# Substitutions in a nanobody modelled against ribosomal protein eS4

The starting design was a 116-residue nanobody (VHH) directed at small ribosomal subunit protein eS4 from Nitrososphaerota, possibly a single domain of it. All structures and binding outcomes here were computed, and none was measured.

Target: MEERFTVDGITRKSLHHGVGLMDVIELQGVPEVYRLVPKDLTVLKPITINASEKTKKLLKVTKKVTIKGKKTQIGFHDGRNLISDAKVNVGDTCLVQVPETKILDVIKLEKGVQVIVTSGVNVGKTGKIAEIEGGTFVLPQRALVDIDDRQIEIPSDLVMAVGKDKPVIQIQ

Starting design: QVQLQESGGGLVQAGGSLRLSCVASGRTLGSYYDVWFRQAPGKERKFVAAIVRHFLFYAESVKGRFTISRDNAKNTVHLQMNSLKPEDTAVYYCHSEFEDSDDDYWGKGTQVTVSS

Structure prediction before any mutation:
Amino acid sequence: MEERFTVDGITRKSLHHGVGLMDVIELQGVPEVYRLVPKDLTVLKPITINASEKTKKLLKVTKKVTIKGKKTQIGFHDGRNLISDAKVNVGDTCLVQVPETKILDVIKLEKGVQVIVTSGVNVGKTGKIAEIEGGTFVLPQRALVDIDDRQIEIPSDLVMAVGKDKPVIQIQ
Amino acid sequence: QVQLQESGGGLVQAGGSLRLSCVASGRTLGSYYDVWFRQAPGKERKFVAAIVRHFLFYAESVKGRFTISRDNAKNTVHLQMNSLKPEDTAVYYCHSEFEDSDDDYWGKGTQVTVSS
């Protein structure tokens, strides 16, 4: 009896917490490495990834707060927190090394970047941002994304930046 | 006491299909993960497919041909095997682990033979 199942390189006995978007999954006795990614019929599905990418994960910034000593704490979509002076805004994506949560790169949520849709009717689709439209008092910030030869307006909290010209890690 | 019993094996021609079942007694399946492994004569036991919570995982050699599923009402895990090839010939084992136990459980296996 040994390690059974790892999430982001950490052994887990329970899946009730911390199994979600972009998690890296390894199973005992299984040579393949998997990443959980968005899909049409289900929110997430495992895809097989190259083992060279098993220590890399995309984390969307969901929270940024000033804490004691005027330091910045960054919160991510998977519940992680990190104290860092990295220049990020809510909505940006960090490429991190796991399990230690070391920021390797920042992908700003802006015109010209590639995104994946993380929920809603277009979940799992990818495309480039054509424009970011600021929120109004009645509508949240929205992204116009080029998907399937069409430009579709999607709330910014339903997309994740994954790279400039192409995704920085395998997501499909 | 917990027991896993596989069934559904047999002899089939290449291109054919079989459906394996693994029935559990003594505990409810699905609390952690359920896995199918296979072992060809003289070879190491190899992963085939798994259910972890609601996520489905497949070995690359069977992806698109095999489907794993669970029937909670019958406390049974199934492996639907389509487009069978001679290299799928093996004894297929059901393996289950439970969240609140350090013990893991194996069935006795069911033989699948795929002829050319």
């Amino acid at each position: 009896m040994e390690e059974r199942f790892t999430v982001d390189g950490i052994t887990r006995k329970s899946l009730h917490h911390g199994v979600g978007l972009m998690d890296v999954i390894e199973l005992q006795g299984v040579p393949e490495v998997y990443r959980l990614v968005p899909k049409d019929l289900t929110v997430l599905k495992p895809i097989t990834i190259n083992a060279s990418e098993k220590t890399k994960k995309l984390l969307k910034v969901t929270k940024k707060v000033t804490i004691k000593g005027k330091k910045t704490q960054i919160g991510f979509h998977d519940g992680r927190n990190l104290i860092s002076d990295a220049k990020v805004n809510v909505g940006d994506t960090c490429l991190v090394q796991v399990p230690e949560t070391k920021i390797l790169d920042v992908i700003k949520l802006e015109k010209g970047v590639q995104v994946i849709v993380t929920s809603g009717v277009n979940v799992g689709k990818t495309g480039k941002i054509a424009e970011i439209e600021g929120g109004t008092f009645v509508l949240p910030q929205r992204a116009l994304v080029d998907i399937d030869d069409r430009q579709i307006e999607i709330p910014s909290d339903l997309v994740m930046a994954v790279g400039k010209d192409k995704p920085v890690i395998q997501i499909q | 006491q917990v027991q896993l019993q596989e069934s559904g094996g047999g002899l089939v021609q290449a291109g054919g299909s079989l459906r394996l079942s693994c029935v559990a007694s003594g505990r409810t399946l699905g609390s952690y993960y359920d896995v199918w492994f296979r072992q060809a004569p003289g070879k190491e036991r190899k992963f085939v497919a798994a259910i972890v919570r609601h996520f489905l995982f497949y070995a690359e050699s069977v992806k698109g041909r095999f489907t794993i599923s669970r029937d909670n009402a019958k406390n049974t895990v199934h492996l639907q095997m389509n487009s069978l090839k001679p290299e799928d010939t093996a004894v297929y084992y059901c393996h289950s682990e439970f969240e609140d136990s350090d013990d893991d459980y194996w069935g006795k296996g069911t033989q699948v033979t795929v002829s050319s």

Numbering is sequential along each chain, not by an antibody scheme. The binder's CDR2 covered a hydrophobic patch, with Phe57 against target Ile25, Leu27, Tyr34 and Pro46, and Phe55 against target Val19, Leu36 and Pro46. CDR1 and CDR3 met the target's N-terminal region, where binder Glu97 formed a salt bridge with target Arg4. Each candidate was built from and compared with the best design so far, the incumbent.

## p.Tyr32Trp and p.Phe57Ala

Taken on its own, this pair appeared to disfavor predicted binding strongly. CDR1 Tyr32 had touched target Lys13 and hydrogen-bonded to the Arg12 backbone, while Phe57 had filled the hydrophobic patch. The candidate could not be placed reliably, plausibly because alanine left that patch uncovered.

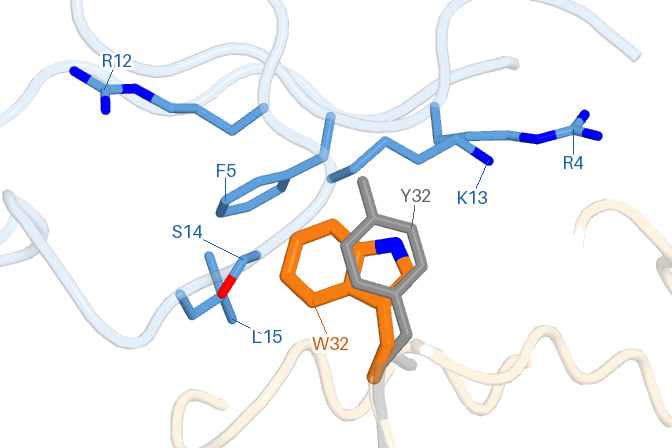
The p.Tyr32Trp variant laid onto the earlier pose near target Arg12 and Lys13, with the old side chain gray, the new one orange and target residues blue. Here and below, any dashes link polar atoms that lie close in one sampled model; the description keeps to bonds found in a majority of the models.

## p.Tyr32Trp and p.Asp102Tyr

As for this pair, predicted binding was essentially unaffected, and the incumbent stayed. Trp32 exchanged tyrosine's contacts for target Arg4, Phe5 and Ser14. CDR3 position 102, previously peripheral, now rested on target Met1, while binder Glu99 lost target Ser14. Tolerance of tryptophan here implicated p.Phe57Ala in the preceding result.

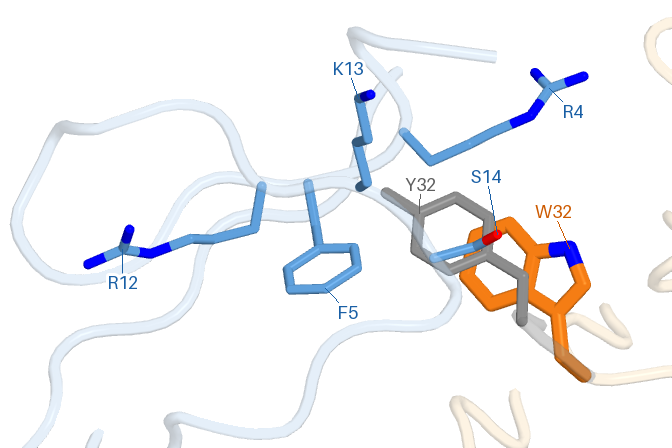
p.Tyr32Trp among target Arg4, Phe5, Arg12, Lys13 and Ser14.

## p.Arg53Met and p.Leu56Trp

Against the incumbent, these CDR2 substitutions were predicted to be about equivalent and were not kept. Met53 gave up arginine's hydrogen bond to the target Leu15 backbone but lay against Leu15 and Val19, perhaps a fair exchange. Trp56, like leucine, only grazed target Pro46.

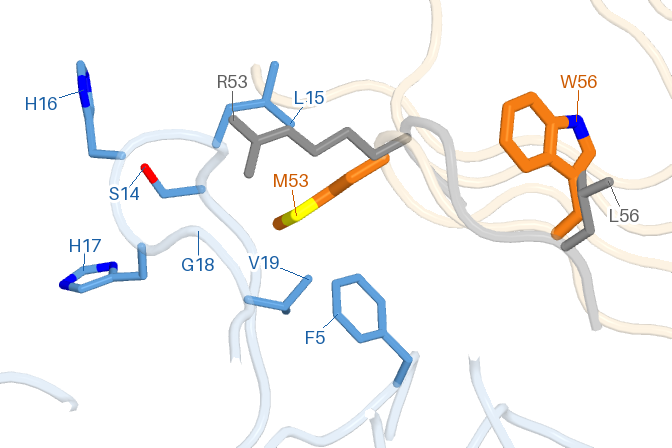
p.Arg53Met and p.Leu56Trp, with target Leu15, His16 and Val19.

## p.Leu56Asn and p.Phe57Ile

Per the model, this pair probably impaired recognition of the target severely. No dependable pose emerged. Leu56 had contributed little contact, so the likelier cause was position 57, where branched isoleucine may not span the patch as a flat ring does.

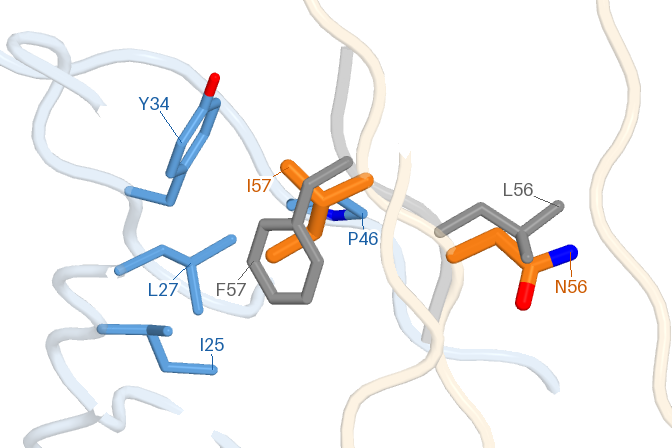
p.Phe57Ile and p.Leu56Asn, with target Ile25, Leu27, Tyr34 and Pro46.

## p.Val52Ala and p.Glu99Lys

Following these substitutions, the complex showed impaired predicted binding. CDR2 Val52 had contacted target Phe5 and Leu15, and CDR3 Glu99 had hydrogen-bonded to target Ser14. The new placement was uncertain. Lost hydrophobic bulk or a positive charge near target Lys13 could have been responsible.

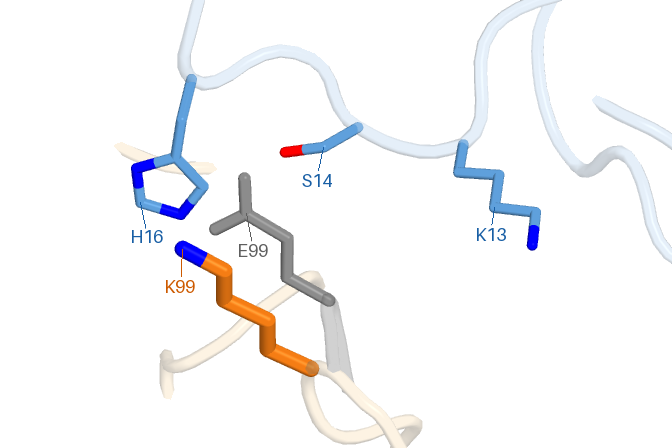
p.Glu99Lys near target Lys13, Ser14 and His16.

## p.Glu97Met

The predicted effect of p.Glu97Met on binding was an improvement, and the candidate became the incumbent. The salt bridge to target Arg4 disappeared, and methionine only brushed Arg4 and Gln28. However, binder Tyr33 gained target Leu27 and a hydrogen bond to the Gln28 backbone, and binder Tyr32 bonded to the target Lys13 backbone. Binder Tyr58 and Glu60 lost backbone hydrogen bonds. The benefit may have come from CDR1 settling differently.

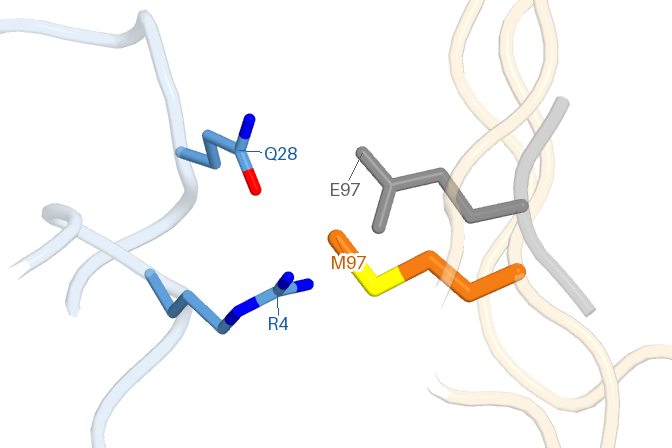
p.Glu97Met beside target Arg4 and Gln28.

## p.Phe55Asp and p.His95Leu

Taken on its own, this pair appeared highly unfavorable to predicted binding. Phe55 had covered target Val19, Leu36 and Leu44, whereas CDR3 His95 had scarcely reached target Gln28. The candidate had no trustworthy pose, consistent with the cost of placing a carboxylate against nonpolar side chains.

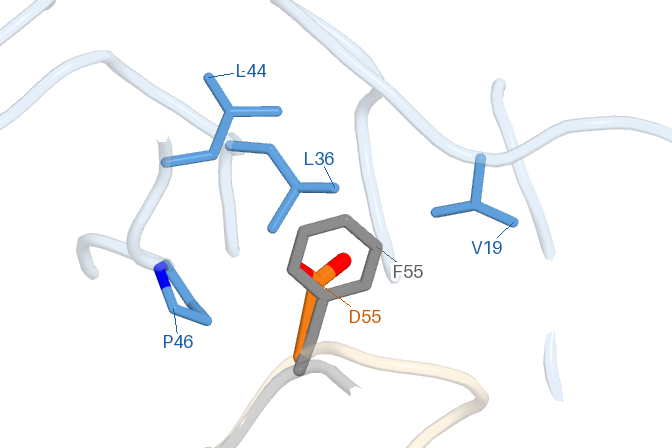
The p.Phe55Asp variant laid onto the earlier pose, with target Val19, Leu36, Leu44 and Pro46.

## p.Tyr32Ser and p.Phe55Leu

On the matter of this pair, predicted binding improved, and both substitutions were carried forward. Ser32 relinquished tyrosine's contacts with target Lys13, Ser14 and Leu15, while Leu55 sat on target Leu36 and Pro46. The pose shifted. Binder Tyr33 lost its bond to target Gln28, but binder Tyr58 and Glu60 regained backbone hydrogen bonds to target Tyr34 and Glu32, and Glu60 also bonded to Thr48. Smaller side chains may have allowed better seating, although neither was tested alone.

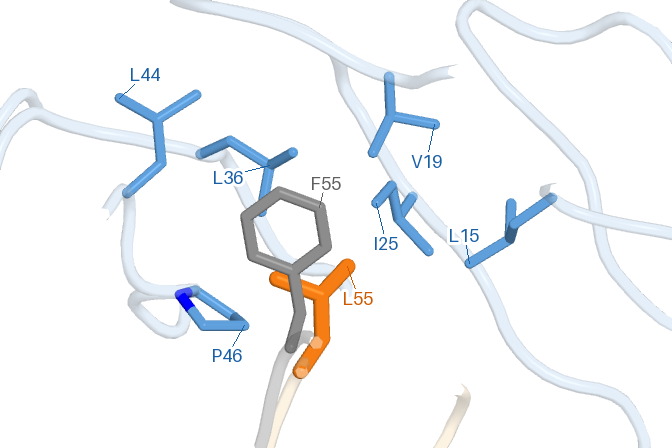
p.Phe55Leu amid target Val19, Leu36, Leu44 and Pro46.

## p.Leu56Glu and p.Ser101Thr

Against the incumbent, this pair was predicted to bind more strongly, and it was adopted. Glu56 remained marginal to target Pro46, and CDR3 Thr101 lost serine's backbone hydrogen bond to target Arg4. Elsewhere, binder Val52 and Arg53 gained target His16 and framework Phe47 gained target Leu27, while binder Leu55 left target Leu36. The substituted residues' own contacts did not explain the gain.

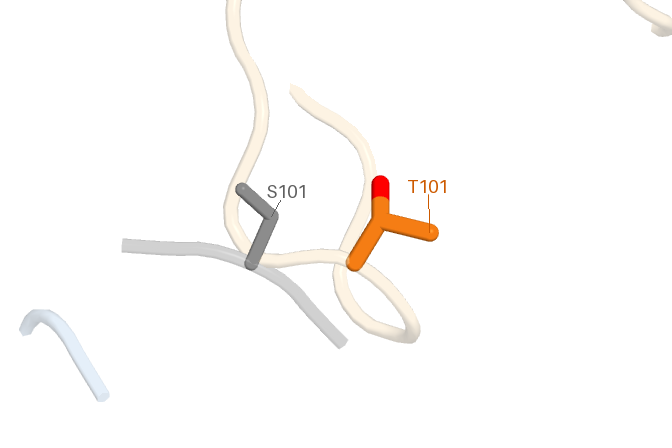
p.Ser101Thr, with no target residue close enough to be drawn.

## p.Phe57Val and p.Ala59Thr

Per the model, these substitutions probably impaired recognition greatly. Phe57 had by now added target Leu15 to its patch, whereas CDR2 Ala59 lay at the fringe of target Glu32 and Tyr34. No reliable placement was found, again suggesting that an aliphatic side chain could not replace the ring.

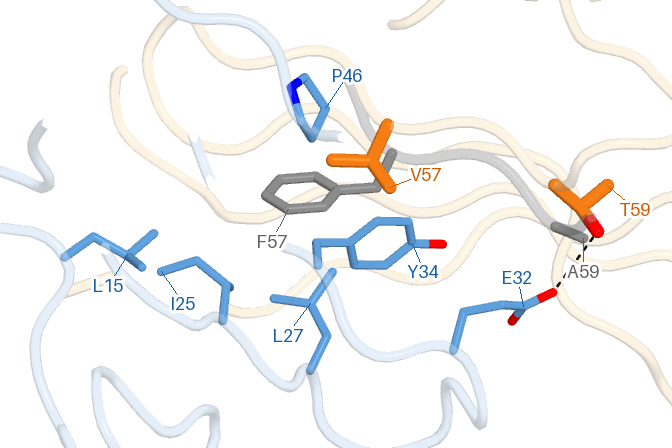
p.Phe57Val and p.Ala59Thr, with target Leu15, Ile25, Leu27, Glu32, Tyr34 and Pro46.

## p.Val52Phe and p.Tyr58Met

Following this pair, the modelled complex showed impaired binding. Phe52 touched target Leu15 and His16 as valine had, and Met58 preserved the backbone hydrogen bond to target Tyr34. These largely unchanged contacts left the decline unexplained.

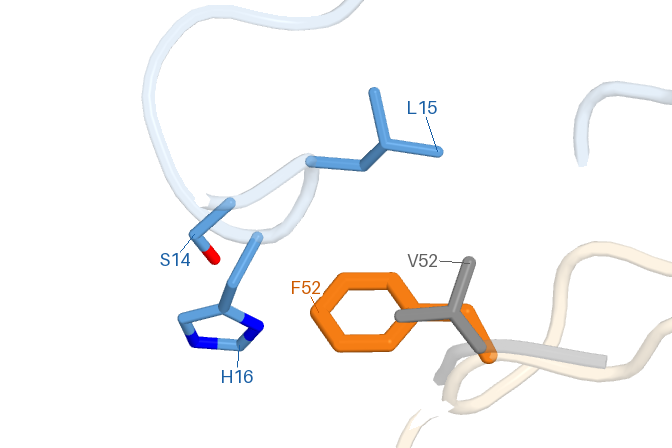
p.Val52Phe beside target Ser14, Leu15 and His16.

## p.Tyr33Asp and p.Asp102Asn

The computed effect of this pair on binding was roughly neutral, and it was not retained. Asp33 lost most of tyrosine's contact with target Phe5, which binder Val52 picked up in place of His16. Asn102 removed both a salt bridge with target Arg4 and a like-charge approach to target Glu2, changes that may have cancelled.

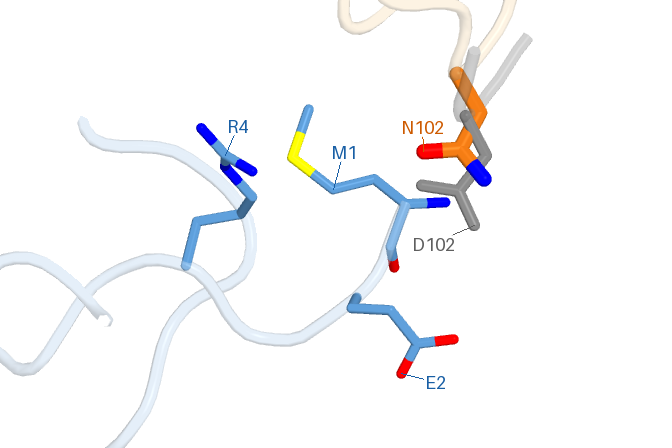
p.Asp102Asn near target Met1, Glu2 and Arg4.

## p.Tyr33Lys and p.Asp102Asn

Taken on its own, this pair appeared to disfavor predicted binding. Lys33 still lay against target Phe5, Asn102 again lacked the salt bridge, and binder Phe47 lost target Leu27. Only position 33 differed from the preceding candidate, so lysine suited it less than aspartate, possibly because target Arg4 was nearby.

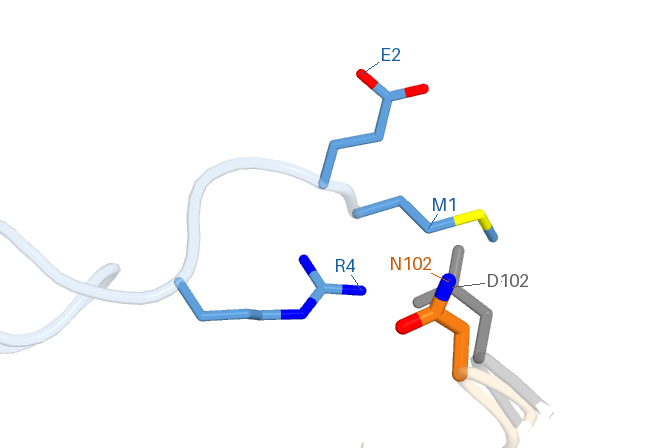
p.Asp102Asn with target Met1, Glu2 and Arg4.

## p.Ser31Gly and p.Tyr33Val

For these CDR1 substitutions, predicted binding was about unchanged, and the incumbent stood. Gly31 lost serine's backbone hydrogen bond to target His16. Val33 kept contact with target Phe5, joined by binder Met97 and Glu99, suggesting that position 33 did not require a ring in this setting.

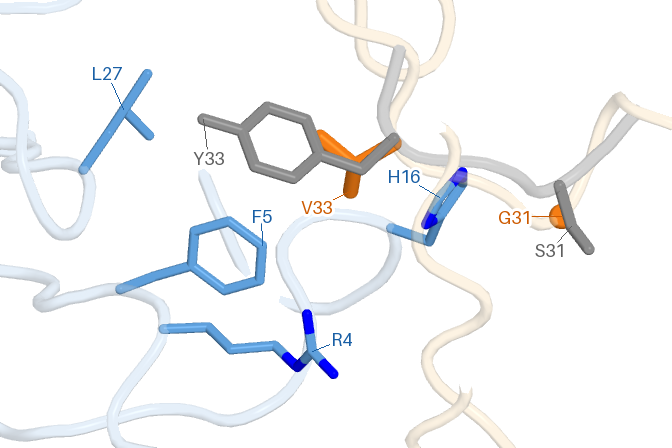
p.Tyr33Val and p.Ser31Gly, with target Arg4, Phe5, His16 and Leu27.

## p.Ser31Glu and p.Phe98Pro

Against the incumbent, this pair was predicted to be stronger, and it was carried forward. Glu31 lost the bond to target His16 and found no lasting partner. In CDR3, Pro98 made a backbone hydrogen bond to target Arg4, where phenylalanine had held no stable contact. Binder Tyr33 also recovered target Leu27 and Gln28. Proline may have stiffened the loop usefully, but its contribution was not isolated.

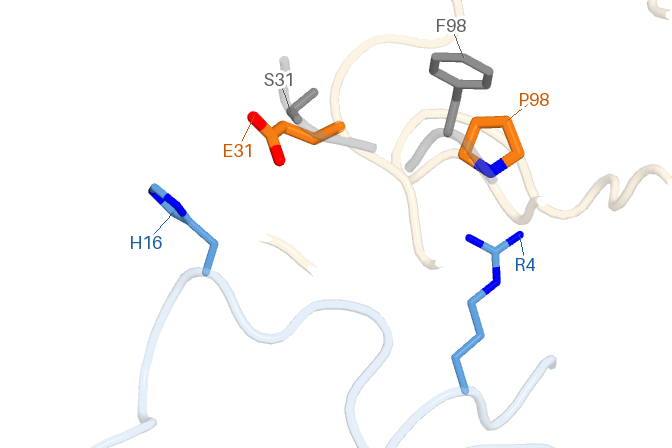
p.Phe98Pro and p.Ser31Glu, with target Arg4 and His16.

## p.Leu55Asn and p.Ala59Lys

Per the model, this pair probably weakened recognition substantially. Leucine had rested on target Leu36 and Pro46, whereas Asn55 merely skimmed them, and Lys59 remained peripheral to target Glu32. A polar amide was presumably a poor match for that nonpolar surface, although lysine may have contributed.

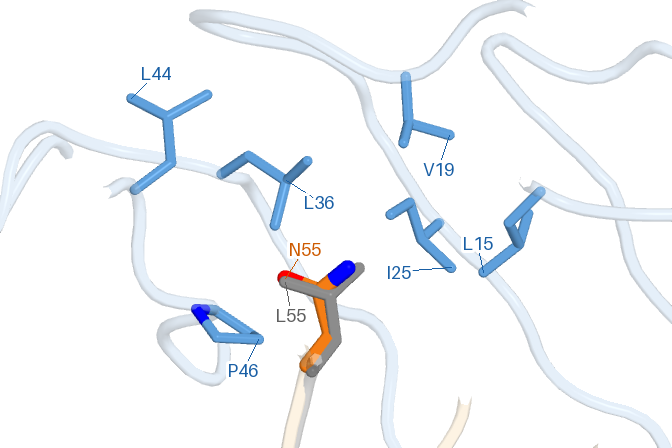
p.Leu55Asn near target Val19, Leu36, Leu44 and Pro46.

## p.Leu55Gly and p.Phe57Leu

Following these substitutions, predicted binding was severely impaired. Glycine removed the side chain covering target Leu36 and Pro46, and leucine replaced the ring on target Ile25, Leu27 and Tyr34. The pose could not be resolved, probably because both hydrophobic anchors were diminished together.

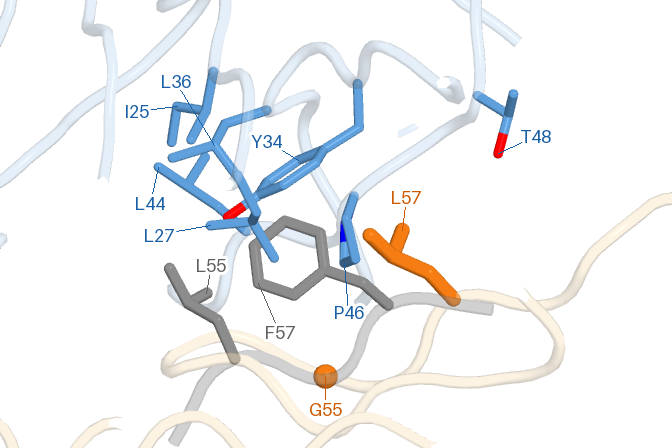
p.Phe57Leu and p.Leu55Gly, with target Ile25, Leu27, Tyr34, Leu36 and Pro46.

## p.Asp103Tyr

The effect of p.Asp103Tyr on predicted binding, judged against the incumbent, was a reduction. CDR3 Asp103 had made a backbone hydrogen bond to target Arg4, whereas tyrosine made no persistent contact. Binder Tyr33 lost its bond to target Gln28, and Phe47 left target Pro31 and Glu32. New hydrogen bonds from binder Glu60 and Glu99 apparently did not compensate. Aspartate may have supported the loop's shape.

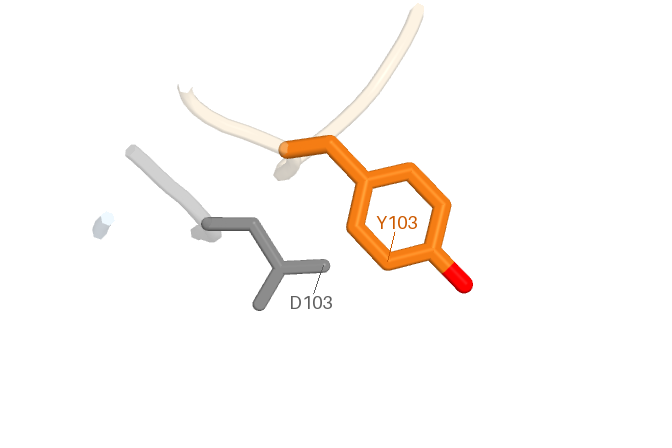
p.Asp103Tyr, with no target residue within drawing distance.

## The final design and what the target favored

The best design carried p.Ser31Glu, p.Tyr32Ser, p.Phe55Leu, p.Leu56Glu, p.Glu97Met, p.Phe98Pro and p.Ser101Thr. It was predicted to bind far better than the starting design, with a confidently modelled interface.

Final design: QVQLQESGGGLVQAGGSLRLSCVASGRTLGESYDVWFRQAPGKERKFVAAIVRHLEFYAESVKGRFTISRDNAKNTVHLQMNSLKPEDTAVYYCHSMPEDTDDDYWGKGTQVTVSS

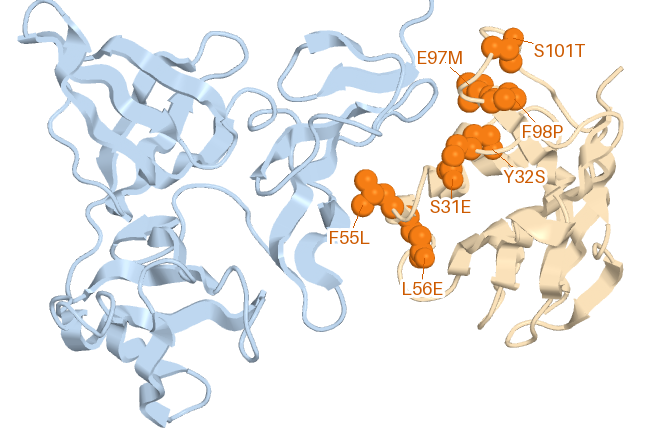
The final complex, with the target pale blue, the binder pale orange and side chains differing from the start as orange spheres.

The predictions favored a hydrophobic CDR2 core: Phe57 on target Ile25, Leu27, Tyr34 and Pro46, Leu55 on Leu36 and Pro46, and Val52 on Phe5 and Leu15. Around it, binder Tyr33 met target Phe5, Leu27 and Gln28, and framework Phe37 and Phe47 covered the target loop from Gly29 to Glu32. Binder Arg53, the Tyr58 backbone and Glu60 hydrogen-bonded to target His16, Tyr34 and Thr48, respectively.

In CDR3, the predictions favored methionine over glutamate at 97 and a loop offering backbone hydrogen bonds to target Arg4, here from Met97, Pro98, Thr101 and Asp103. Binder Asp102 formed a salt bridge with target Lys13, although positions 102, 32 and 56 accepted varied side chains.

The predictions argued against lysine at 33 and tyrosine at 103 and, from paired substitutions only, against alanine or phenylalanine at 52. The largest predicted losses, also all in pairs, accompanied a polar residue or glycine at 55, or an aliphatic replacement for the ring at 57.